Fitting an antibody to a mixed surface on a DUF3888 protein

A surface that mixes oily side chains with charges and polar loops poses a double problem. A binder must cover the nonpolar parts closely, yet replace the hydrogen bonds of any polar group it takes out of water. Our target, a DUF3888 domain-containing protein from Bacillales, presents such a surface, and our binder is an antibody Fv.

Target: MNKTMLPAIILTFLLLSFGGTPKATADTEIIPQDQFPSLLEGAFLRSLGWTILDIMEAHGDTQLFENERIEKISQNNGQYDVTLRVIGFEGAHSPPYKLIRMTIRFPGNGGNANYSVISYSHRIISDKEFEELTKNAMK

Starting binder: VH: QVQLQQSGAELMKPGASVKISCKATGYTFEDSYMEWVKQRPGHGLEWIGEISIFFDIKNYNEKFKGKATFTADTSSNTAYMQLSSLTSEDSAVYYCARNPSLVGGGFDYWGQGTSVTVSS VL: DIKMTQSPSSMYASLGERVTITCKASQDISNSLSWFQQKPGKSPKTLIYRASKLQDGVPSRFSGSGSGQDYSLTISSLEYEDMGIYYCLQDYKFPLTFGSGTKLEIK

All structures and binding effects here are inferred by computation, not observed. Numbering runs sequentially along each chain. Binder residues are marked VH or VL, and unmarked residues belong to the target. Each variant is built from, and compared with, the best design so far, the incumbent.

We begin with VH N99F + VL Y92G. VH N99, in CDR-H3, only grazes H93 on a target loop, while VL Y92, in CDR-L3, makes a backbone hydrogen bond with A92. The pair appears to improve predicted binding and becomes the incumbent. VH F99 packs on H93, and VL G92 keeps the A92 bond while adding one to S94. Better cover for the histidine and a more adaptable backbone could both contribute.

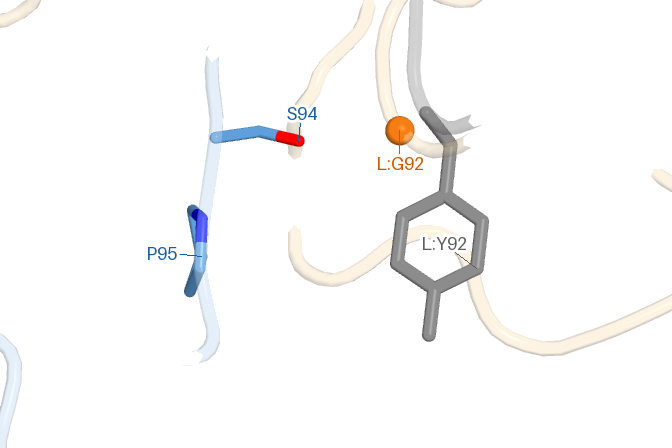
VL Y92G near S94 and P95, with the old side chain gray, the new one orange and target residues blue. Here and below, any dashes link polar atoms that lie close in one sampled model; the description keeps to bonds found in a majority of the models.

VH F99D replaces the ring lying against H93. This is expected to weaken the complex. Aspartate hydrogen-bonds to H93, but the ring's packing goes, as does a bond from VH E35 to that histidine. Nonpolar cover probably serves better than another acid here.

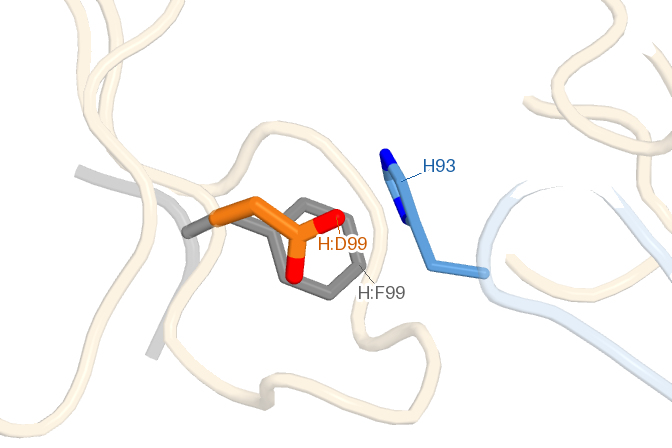
VH F99D beside H93.

VL G92P alters the residue whose backbone bonds to A92 and S94. The complex is predicted to form far less readily. Proline keeps the A92 bond but merely packs on S94, and VL D91 also loses its S94 bond. Proline's rigid backbone, which lacks an amide hydrogen, likely fits this loop poorly.

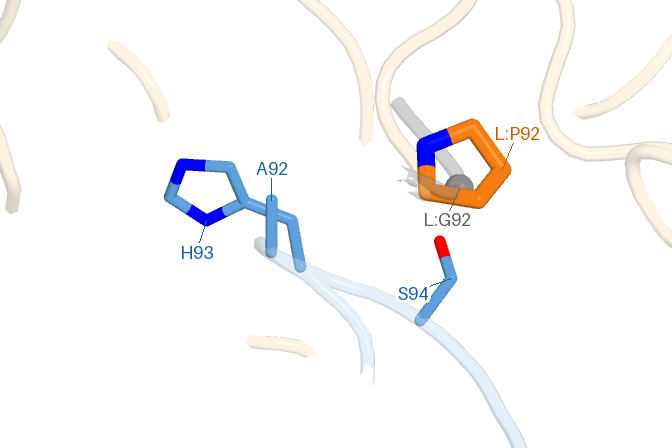
VL G92P with A92, H93 and S94.

VH Y33S changes a CDR-H1 tyrosine that packs on L64 and H93 and hydrogen-bonds to E66. Versus the incumbent, it binds far worse in the model. No reliable bound structure emerges, but serine is presumably too short to span those residues.

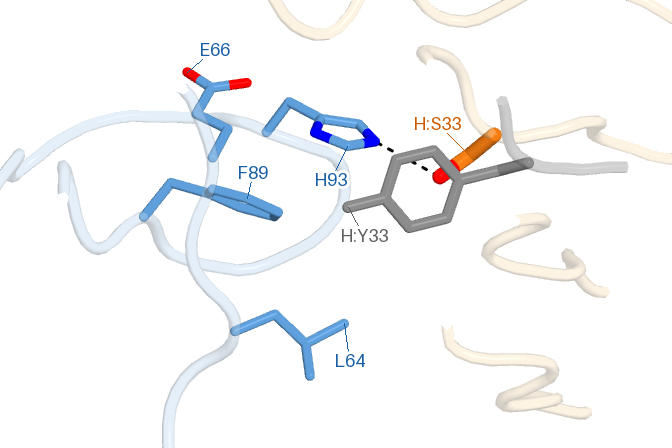
VH Y33S with L64, E66, F89 and H93.

Next comes VH F55I + VL G92T. VH F55, in CDR-H2, rests on helix residues G49, W50 and L53 and on F65, while VL G92 bonds to A92 and S94. What the pair does is sharply reduce predicted binding. The binder's placement becomes uncertain, and we cannot divide the blame.

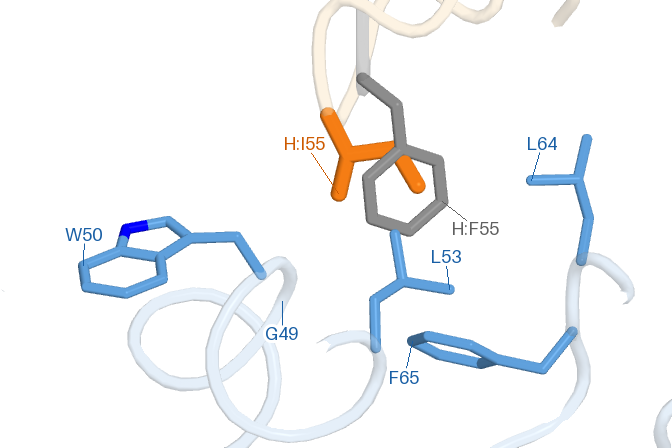
VH F55I with G49, W50, L53, L64 and F65.

VH I57P + VL F94N changes residues that pack on W50 and A92, respectively. The combination appears to impair modelled binding severely. Again there is no trustworthy arrangement to inspect, so lost hydrophobic packing and a constrained CDR-H2 remain guesses.

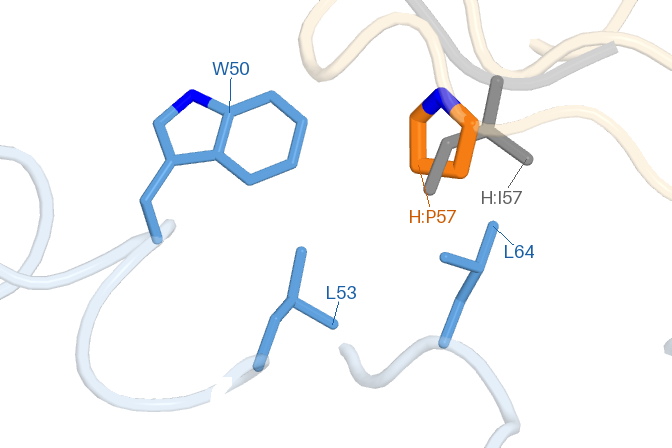
VH I57P with W50, L53 and L64.

VL D91S changes an aspartate that bonds through its backbone to H93 and S94. It is expected to strengthen the complex and becomes the incumbent. Serine keeps the H93 bond and packs on that residue. Some hydrogen bonds disappear, but VL S30 now meets P95 and VL R50 forms a salt bridge with E131. Plausibly, the old carboxylate was costly to bury.

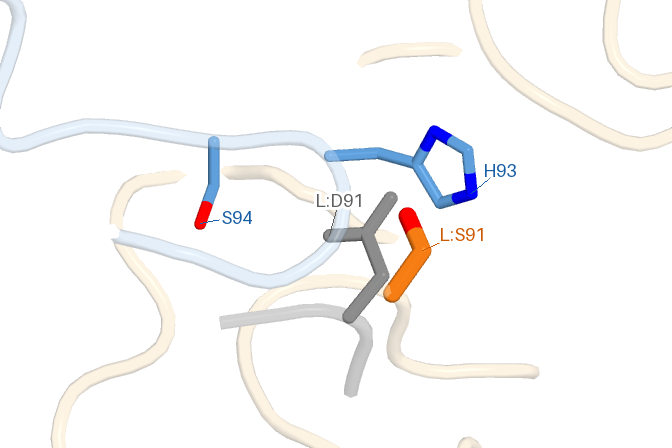
VL D91S with H93 and S94.

VH D31H + VH F99S replaces both a salt bridge partner of R46 and the ring on H93. The complex is predicted to form much less readily. VH H31 hydrogen-bonds to R46 and the K139 backbone, and VH S99 to H93. These bonds apparently cannot make up for the lost charge pair and packing, though the two costs are inseparable.

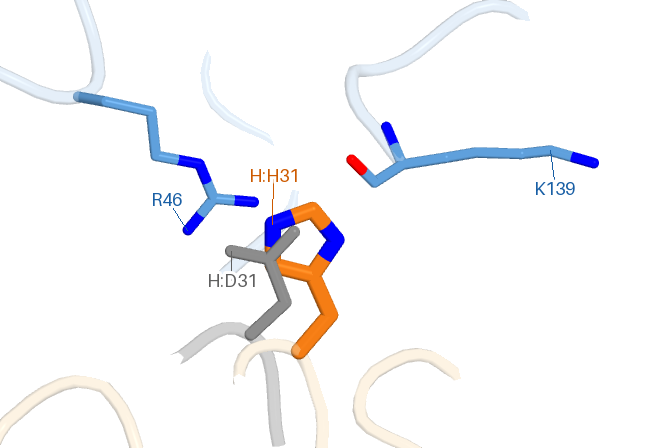
VH D31H with R46 and K139.

VL Y49L changes a framework residue with no persistent target contact. Against the incumbent, its predicted binding is far worse. Leucine makes no lasting contact either, so the interface contacts offer no explanation.

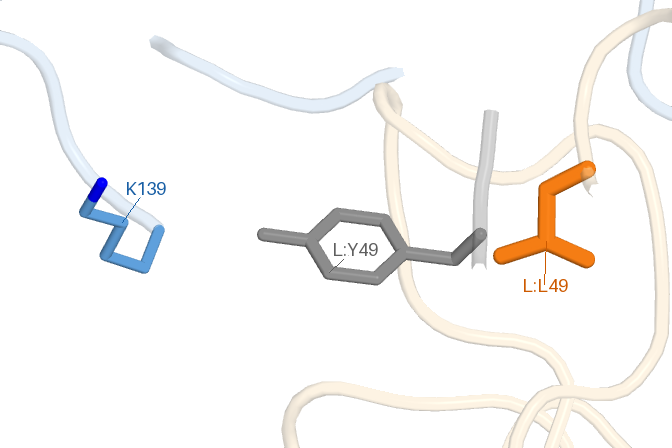
VL Y49L and K139.

VL S91N changes the serine that packs on H93 and bonds to its backbone. The effect is to boost predicted binding, giving a new incumbent. Asparagine trades those contacts for a side-chain bond to the A92 backbone and a backbone bond to S94. Its amide resembles the original aspartate in shape but is neutral and can donate hydrogen bonds, which may explain the preference.

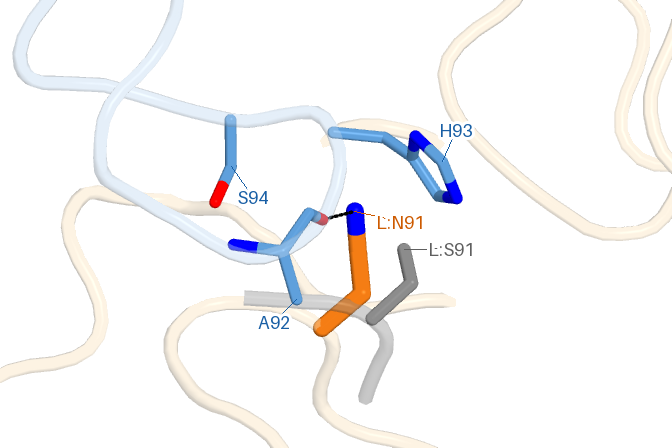
VL S91N with A92, H93 and S94.

In VH I57K + VL Y49D, the isoleucine packs on W50 and the tyrosine has no regular target partner. The pair appears to impair predicted binding greatly. The binder shifts, VH K57 bonds to T62 instead, and VH L102 loses F89 and H93. VL D49 has no steady contact, yet the earlier leucine result warns against blaming lysine alone.

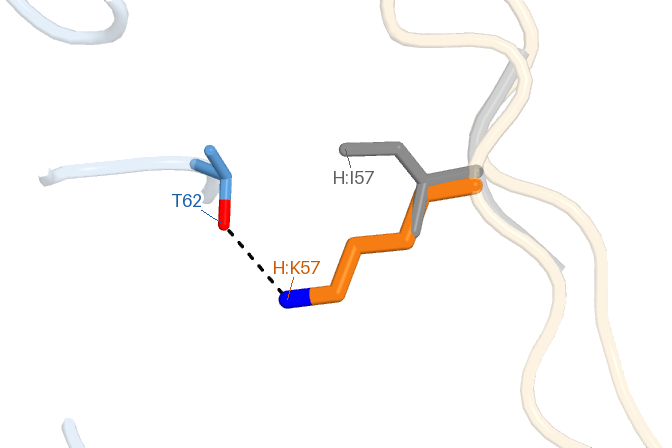
VH I57K near T62, with the old binder laid onto the new pose.

VH Y33D + VL G92T changes the ring on L64 and H93 and the glycine bonded to S94. The complex is expected to weaken greatly. VH D33 bonds to H93 and VL T92 adds a side-chain bond to S94, but the tyrosine packing vanishes and VH E50 loses H93. Removing the ring may suffice, as with serine, so threonine's own effect stays unknown.

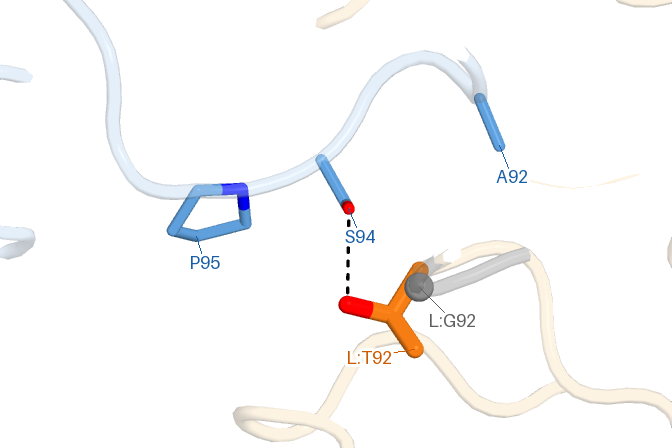
VL G92T with A92, S94 and P95.

VL K93W changes a lysine that just brushes A92. The complex is predicted to form about as readily, and the incumbent stays. Tryptophan also scarcely reaches A92, suggesting that this side chain lies outside the working interface.

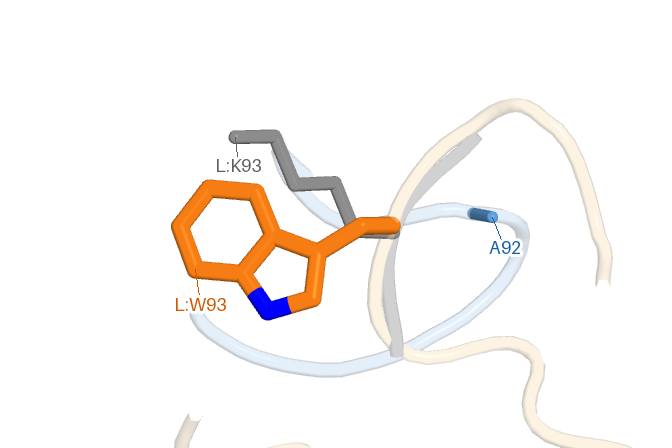
VL K93W near A92.

VH F55L + VH S101F changes the ring on G49, W50, L53 and F65 and a serine at the edge of E66. Versus the incumbent, the pair binds worse in the model. VH F101 packs on E66, while VH L55 keeps G49 and L53 but loses W50 and F65. Incomplete cover of this patch is plausible, although neither mutation is tested alone.

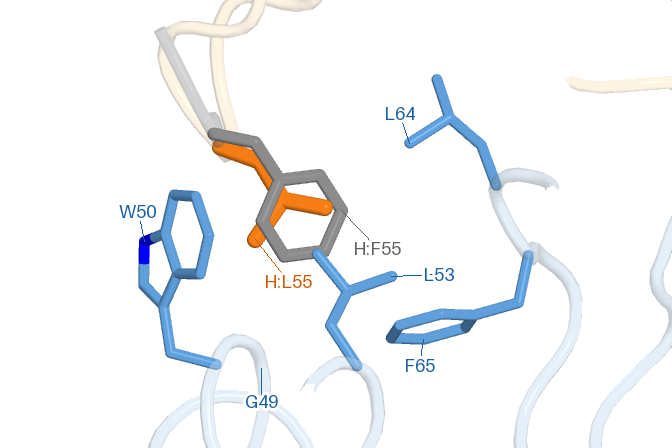
VH F55L with G49, W50, L53, L64 and F65.

VH S101R changes only that serine, with its slight E66 contact. What it does is reduce predicted binding. Arginine packs on E66, bonds to the F65 backbone and forms a salt bridge with E68, but neighboring VH L102 loses its packing on E66, F89 and H93. The added bulk seems to disturb more valuable contacts.

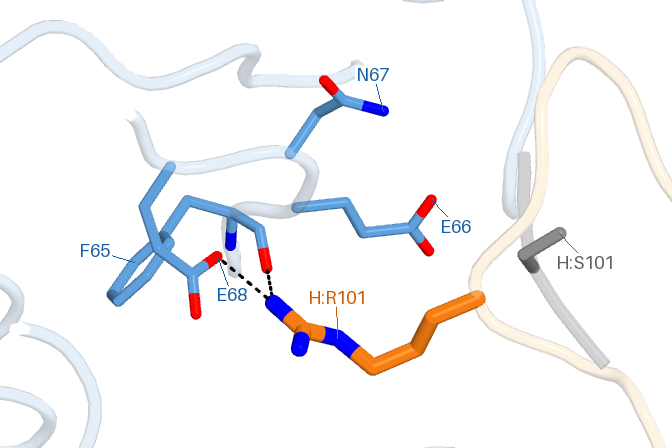
VH S101R with F65, E66, N67 and E68.

The best design overall carries VH N99F + VL D91N + VL Y92G. It is predicted to bind far better than the start, with a confidently modelled interface.

Final binder: VH: QVQLQQSGAELMKPGASVKISCKATGYTFEDSYMEWVKQRPGHGLEWIGEISIFFDIKNYNEKFKGKATFTADTSSNTAYMQLSSLTSEDSAVYYCARFPSLVGGGFDYWGQGTSVTVSS VL: DIKMTQSPSSMYASLGERVTITCKASQDISNSLSWFQQKPGKSPKTLIYRASKLQDGVPSRFSGSGSGQDYSLTISSLEYEDMGIYYCLQNGKFPLTFGSGTKLEIK

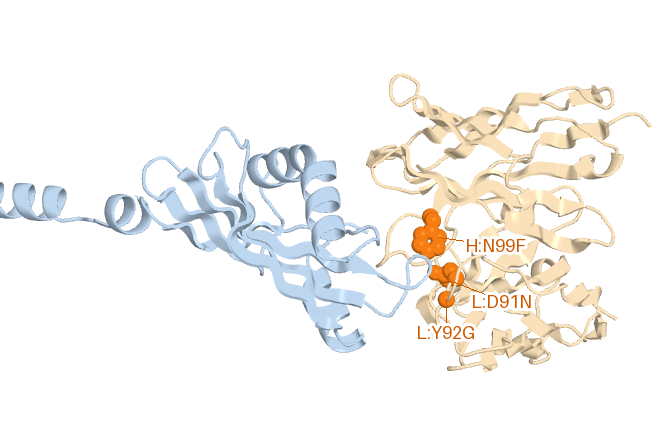
The final complex, target pale blue and binder pale orange, with side chains that differ from the start as orange spheres.

For this target, the predictions favor enclosing H93 with aromatic rings at VH 33 and VH 99, alongside a hydrogen bond from VH E50. They favor a neutral amide at VL 91 and glycine at VL 92 to engage A92 and S94. Hydrophobic VH F54, VH F55 and VH I57 cover the helix around W50, while VH L102 and VH V103 cover the surface around F130. Charges sit opposite partners, VH D31 at R46 and VL R50 at E131, although these pairs and the hydrophobic patches are not tested in isolation.

The predictions argue against trading the rings at H93 for small polar groups, putting proline at VL 92, adding bulk at VH 101 or replacing VL Y49. A new hydrogen bond or salt bridge is a poor bargain here when it costs established packing.